A helical minibinder against a nucleoside phosphorylase domain

The target is a nucleoside phosphorylase domain-containing protein from Alphaproteobacteria. Its site is a largely helical surface where leucines, a valine, a proline and a tryptophan lie beside an arginine.

Target sequence: MRLGIVCGLRSEAAALGKVGQGAAISGADTARAYEGTRRLIAEGAEAVVSVGLAGALTRGLQAGALFLPARVVTETGEAFEAASLPGQEGTLLGSDELVVSAAHKRRLQEASGADAVDMESHAAARAASEAGLPFYVIRAISDDAGQSLPAAARGAVTPDGDVDTWRTVLRLLRRPQDLPAMLRLGQQASLGHETLRSAGRDIVLSLTGETGPQ

The starting binder has 67 residues and meets the site with two helices: DDDLERELNRAFEAFLEHYRRYQNEYDDLKDNGGSEEDIEELIRHYLPDFVHFFVHFPRLFAAYRAQ

The predicted pose of the binder on its target:
């Protein structure tokens, strides 16, 4: 089955190995995710798969956890049902904005009931729904529900889906006390990437009709 | 492998020591009424080293383990 894979970061697509080649990279931008998904559909995708990291909105999801939501919702009340996967459960909130503070996460969880949040799954789901295609969501948790992102991490992602290293380090040096938080976030992101590289990649391979790790 | 991991750990510890030195100098400037220009000069001296560590040792932060 030909998959249209959508990721926020180039590193997320790279975690999938060969099957992640040709993924649409949004750079954590909802509009770019939508247009990238539409392009993959026009090129012959038979299903849409949103793959990447997500921030937890509930305490039950820890960094590195595999999260396979059955539903994607938006802040405006849209809802999209994901196609069936083994171990699928829960709700993902798709947000047009980066959610940086624990207080904001709490408000979003209370308003939506969602277990996690990302910035592109609702765009991918909407494009798939418009085309009458099944969509799947495969997430790995990066930041915990009680965690706020340090300043250096905010806006570090480029439109191309890379991390702006120079700007990130510059911001960190302006707040040197943030190093422990930055190291923790980096380690959590690494755990998330490992989950994508293993369980995430295996699920994507299974959807293509290929089986097993290499 | 084990040799690569040991090298990354040594590079990471050197990074932490260099960063601790920077943080002490930064804190000294802030505590003693250093100007914004003084802070910019300090950052300019250290920034290339920290960018170099981050660029050349991308696994550096992945090897950090919470204690």
């Amino acid at each position: 089955m030909r998959l249209g894979i959508v990721c926020g970061l180039r590193s997320e697509a790279a975690a999938l190995g060969k099957v992640g080649q040709g993924a649409a990279i949004s750079g954590a931008d909802t509009a770019r995710a939508y247009e990238g998904t539409r392009r993959l559909i026009a090129e012959g995708a038979e299903a849409v798969v949103s793959v990447g990291l997500a921030g937890a909105l509930t305490r039950g999801l820890q960094a590195g956890a595999l999260f396979l939501p059955a539903r994607v919702v938006t802040e405006t009340g849209e809802a999209f049902e994901a196609a069936s996967l083994p171990g699928q459960e829960g709700t993902l909130l798709g947000s047009d904005e980066l959610v940086v503070s624990a207080a904001h996460k709490r408000r979003l969880q209370e308003a939506s009931g969602a277990d996690a949040v990302d910035m592109e799954s609702h765009a991918a789901a909407r494009a798939a729904s418009e085309a009458g295609l099944p969509f799947y969501v495969i997430r790995a948790i990066s930041d915990d529900a009680g965690q706020s992102l340090p300043a250096a991490a905010r806006g570090a992602v480029t439109p191309d889906g890379d991390v702006d290293t120079w700007r990130t380090v510059l911001r960190l040096l302006r707040r040197p006390q943030d190093l422990p938080a930055m190291l923790r976030l980096g380690q959590q992101a690494s755990l998330g990437h490992e989950t994508l590289r293993s369980a995430g990649r295996d699920i994507v391979l299974s959807l293509t009709g290929e089986t097993g790790p290499q | 492998d084990d040799d690569l991991e040991r090298e990354l750990n040594r590079a990471f510890e050197a990074f932490l020591e260099h960063y601790r030195r920077y943080q002490n100098e930064y804190d000294d400037l802030k505590d003693n009424g250093g100007s914004e220009e003084d802070i910019e000069e300090l950052i300019r001296h250290y920034l290339p080293d920290f960018v170099h560590f981050f660029v050349h040792f991308p696994r550096l932060f992945a090897a950090y383990r919470a204690q």

All structures and binding effects described here are computed, not measured. Residues numbered above 160 belong to the target, and every swap is in the binder. Each variant is built on the running best, initially the starting design.

Phe54→Met changes a second-helix ring that rests against target Val169. The variant should bind about as well as the running best and is not kept. Methionine holds the same contact, so a flexible nonpolar chain apparently suffices.

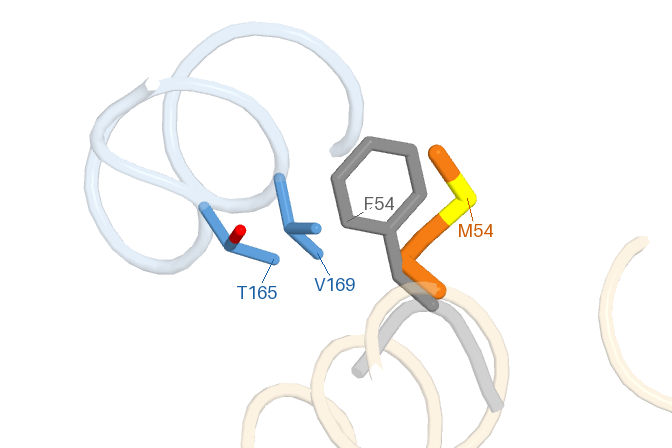
Phe54→Met near Thr165 and Val169, with the old side chain gray, the new one orange and target residues blue. Only one of the repeated predictions is pictured each time, with dashes for its possible hydrogen bonds; a bond that most other predictions lack is treated as absent in the text.

Tyr22→Met/Ala62→Leu replaces a first-helix tyrosine that hydrogen-bonds to the Leu173 backbone and touches Leu173 and Pro176, plus an alanine without steady contact. The pair seems to diminish predicted affinity sharply. No reliable binding arrangement emerges. Methionine cannot reproduce the hydroxyl's bond, a plausible cost, though Leu62 may also matter.

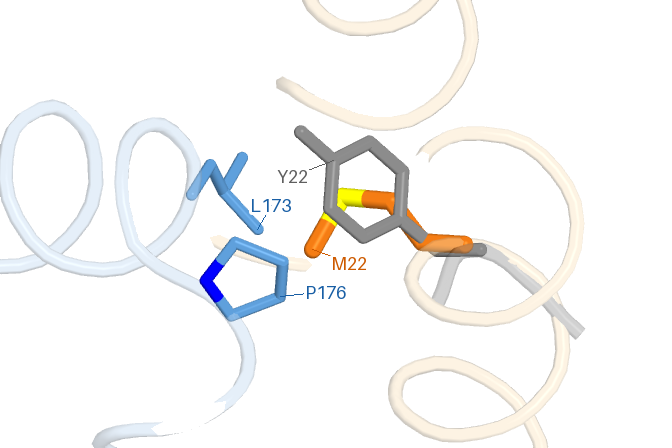
Tyr22→Met near Leu173 and Pro176, with the variant superimposed on the earlier pose.

Tyr26→Trp enlarges a first-helix residue that contacts Pro176 and hydrogen-bonds to the Arg174 backbone. The predicted outcome, against the running best, is a wash, and tyrosine stays. Tryptophan loses the bond but lies against both residues, perhaps compensating with its broader ring.

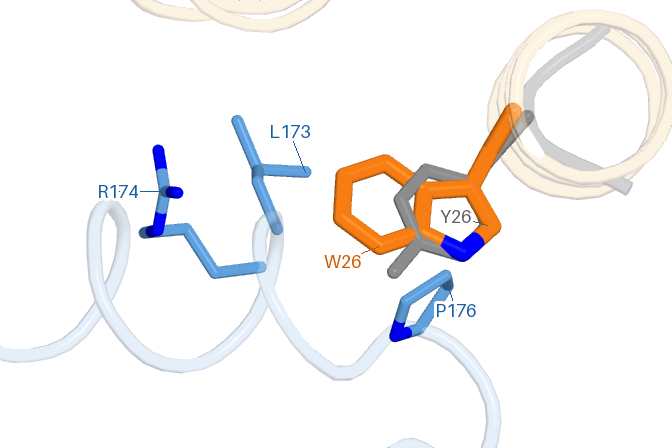
Tyr26→Trp beside Leu173, Arg174 and Pro176.

Tyr19→Phe removes the hydroxyl from a first-helix ring that touches Leu172, Leu173, Pro176 and Leu179 and hydrogen-bonds to the Pro176 backbone. This variant should bind more tightly, and it becomes the running best. The pose shifts, and phenylalanine keeps all four nonpolar partners without the bond. This greasy patch probably suits a wholly hydrophobic ring.

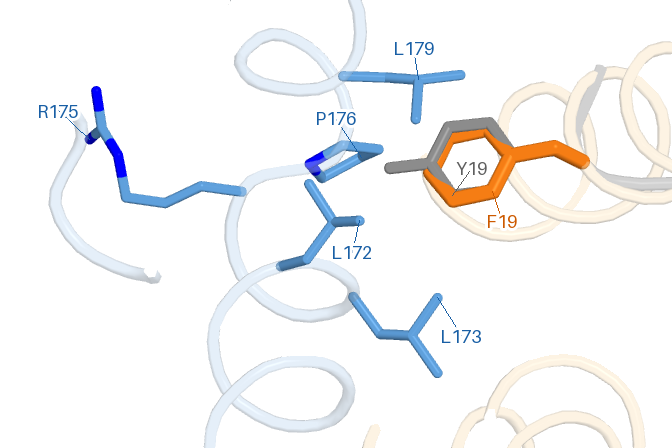
Tyr19→Phe among Leu172, Leu173, Arg175, Pro176 and Leu179.

Leu47→Asn/Val55→Phe alters the second helix, where leucine meets Trp166, Val169, Leu170 and Leu173, and valine meets Thr165. The swaps seem to cut modelled affinity greatly. Asn47 retains only Trp166 and Leu173, and Phe55 just grazes Thr165. An amide may be poorly accommodated on this nonpolar surface, but either swap could be responsible.

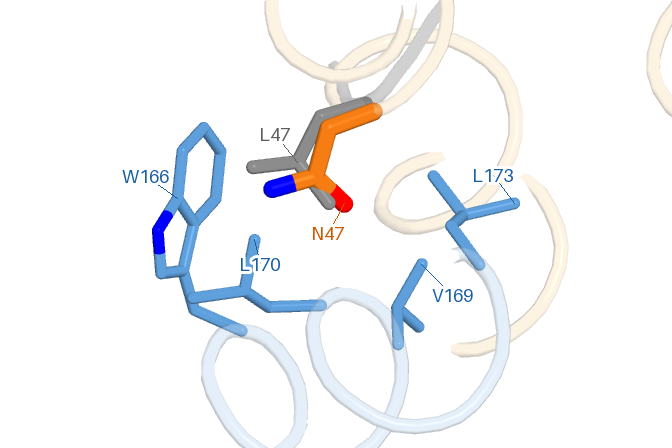
Leu47→Asn facing Trp166, Val169, Leu170 and Leu173.

Glu40→Trp/Val51→Arg changes a second-helix glutamate salt-bridged to Arg174 and a valine set against Trp166 and Val169. The computed result is a large loss. In a shifted pose, Trp40 leans on Leu170 and Arg174, while Arg51 hydrogen-bonds to Thr165 and keeps Trp166 but leaves Val169. The new contacts apparently cannot repay the lost charge pair, the lost nonpolar fit, or both.

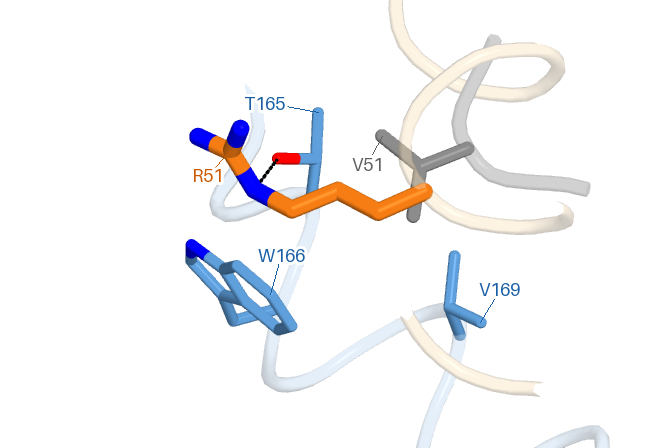
Val51→Arg near Thr165, Trp166 and Val169.

Phe19→Met/Glu36→Gln replaces the ring in the leucine-rich patch and a second-helix glutamate paired with Arg174. The variant should bind far less tightly than the running best. Its placement on the target is uncertain. Losing the flat ring, the negative charge or both could account for this.

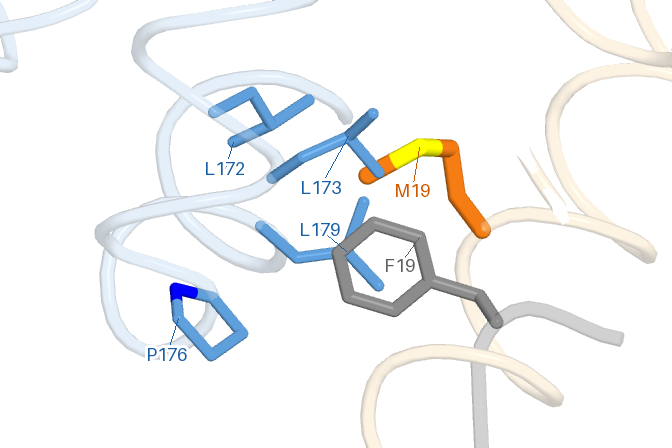
Phe19→Met with Leu172, Leu173, Pro176 and Leu179.

Pro58→Gln changes a second-helix residue with no lasting target contact. It seems to leave predicted affinity intact and is not adopted. The pose moves, Gln58 brushes Thr165, Phe54 trades Leu172 for Thr165, and Glu36 loses its salt bridge. These changes may roughly cancel.

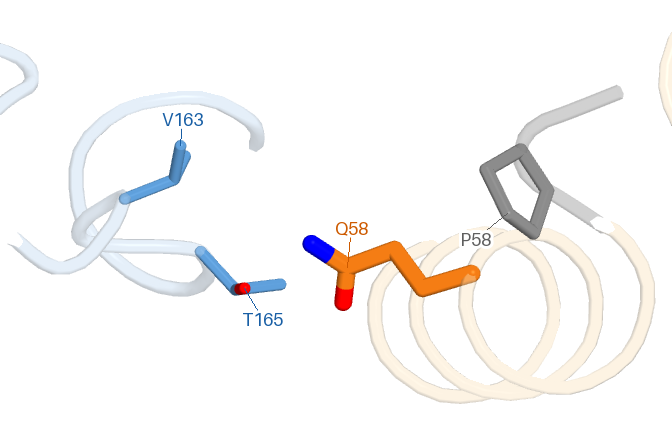
Pro58→Gln near Val163 and Thr165.

Phe50→Leu/Phe61→Met removes two second-helix rings, the first against Leu173 and the second only skimming Gly186. The predicted outcome is a loss. Leu50 still meets Leu173, and Met61 lightly touches Ser190. The smaller leucine may cover its partner less fully, although the contacts do not settle the cause.

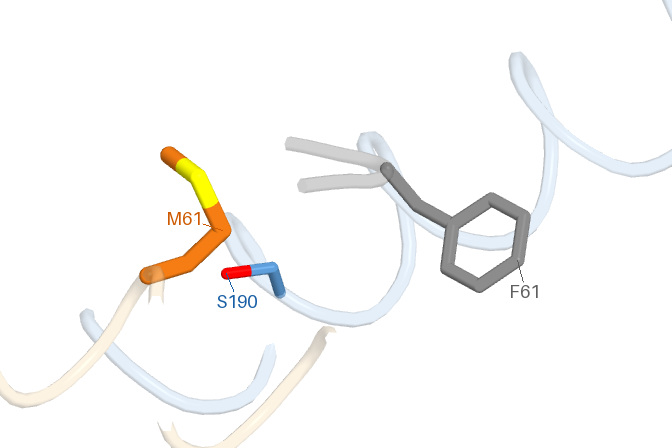
Phe61→Met near Ser190, with the old binder superimposed on the new pose.

Leu47→Ala/Val55→Lys shrinks the leucine spanning Trp166, Val169, Leu170 and Leu173 and replaces the valine beside Thr165. The variant should bind more tightly and becomes the running best. Ala47 makes only light contact with those four residues, Lys55 keeps Thr165, and Phe50 now reaches Val169. A small nonpolar residue may let the helix settle better while avoiding asparagine's polarity, but Lys55 could equally contribute.

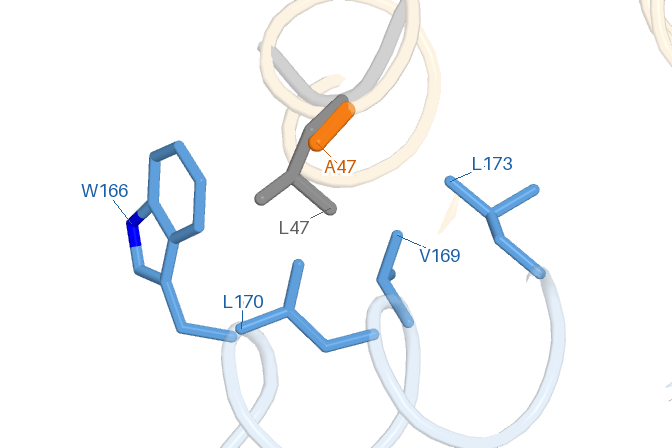
Leu47→Ala facing Trp166, Val169, Leu170 and Leu173.

Pro58→Gln/Phe61→Lys changes the noncontacting proline and a ring that now lies against Leu183 and Gly186. The pair seems to enhance predicted affinity and is carried forward. The binder shifts, leaving Gln58 just within reach of Thr165 and Lys61 of Ser190. Phe54 moves from Leu172 to Thr165, and Arg65 meets Arg197 despite their like charges. Since Gln58 alone made little difference earlier, the gain probably involves Lys61 or the combination, though the contacts offer no clear mechanism.

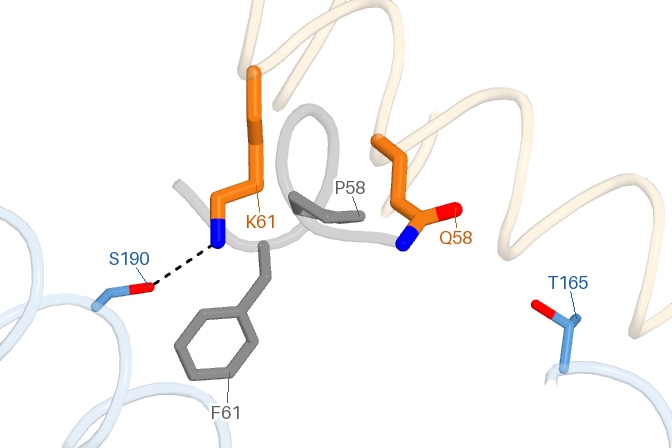
Pro58→Gln/Phe61→Lys near Thr165 and Ser190, with the old binder superimposed on the new pose.

Phe19→His puts a smaller, polar ring in the position touching Leu172, Leu173, Pro176 and Leu179. The computed outcome is a loss. Histidine hydrogen-bonds to the Pro176 backbone and keeps Pro176 and Leu179, but gives up the other two leucines. As the tyrosine comparison suggests, nonpolar coverage seems more valuable here than that bond.

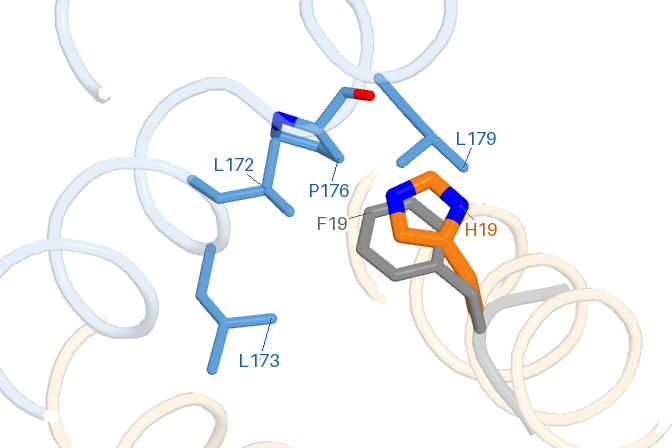
Phe19→His among Leu172, Leu173, Pro176 and Leu179.

Arg65→Ala trims the residue near the second helix's end that lies against Arg197. The variant should bind about as well as the running best, so arginine remains. Alanine scarcely reaches Arg197, and relief from charge repulsion may offset the lost contact.

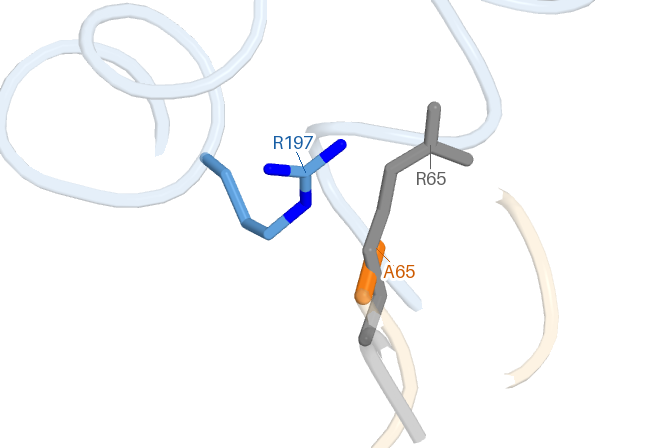
Arg65→Ala beside Arg197.

Lys30→Val/Glu41→Ala changes one residue in each helix, neither in steady contact with the target. The pair seems to leave modelled affinity unchanged and is not retained. The replacements also make no lasting contact, which likely explains the indifference.

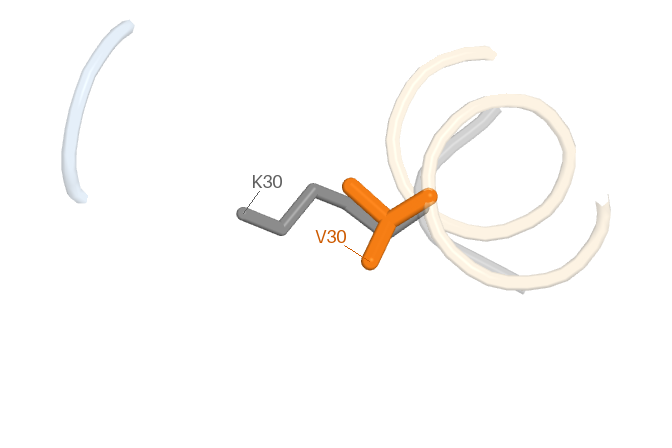
Lys30→Val, with no target residue close enough to draw.

Glu40→Asp/Phe57→Ile shortens the acid paired with Arg174 and replaces a second-helix ring that has no steady target partner. The predicted outcome is a wash, and the running best stands. Asp40 preserves the salt bridge and Ile57 stays off the interface, suggesting that either acid can serve.

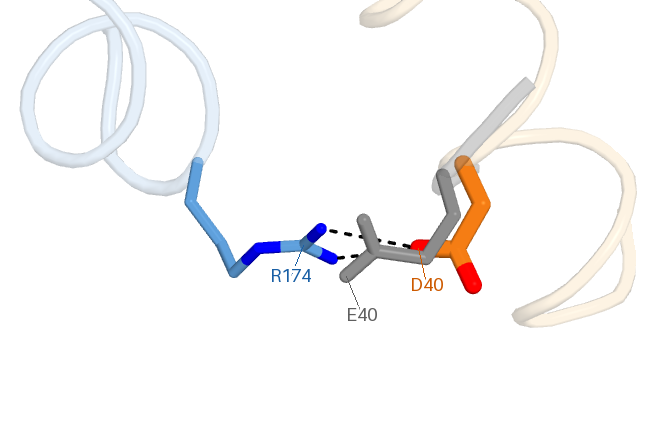
Glu40→Asp beside Arg174.

The best design overall carries Tyr19→Phe/Leu47→Ala/Val55→Lys/Pro58→Gln/Phe61→Lys. It is predicted to bind far better than the start, with a confidently modelled interface.

Final sequence: DDDLERELNRAFEAFLEHFRRYQNEYDDLKDNGGSEEDIEELIRHYAPDFVHFFKHFQRLKAAYRAQ

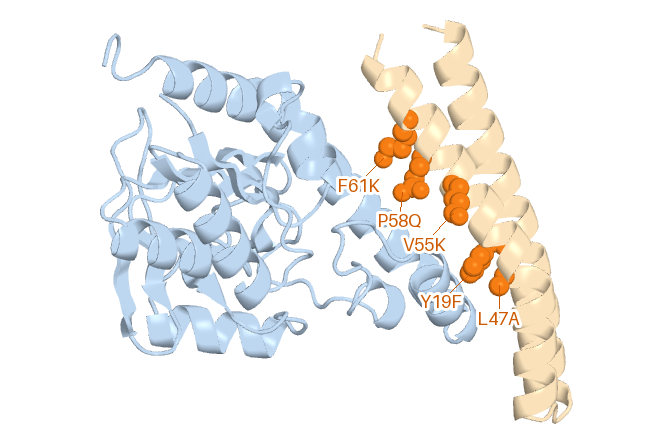
The final complex, with the target pale blue, the binder pale orange and side chains that differ from the start as orange spheres.

The predictions favor broad nonpolar coverage of this target. The clearest preference is for phenylalanine at binder position 19, against Leu172, Leu173, Pro176 and Leu179, where rings with polar groups do less well. Phe12 and Phe15, never varied, extend coverage to Leu183 and Leu179. Tyr22 and Tyr26 add backbone hydrogen bonds, though tryptophan also serves at 26.

On the second helix, the favored arrangement has an acid at 40 for Arg174, a small alanine at 47 by Trp166, and hydrophobic side chains at 43, 50, 51 and 54. Polar residues are accommodated at 55, 58 and 61, toward the edge of the site. Paired swaps leave individual blame uncertain, but the predictions argue against stripping the rings from 19, 22 or 50, placing polar side chains at 47 or 51, or giving up the acid at 40.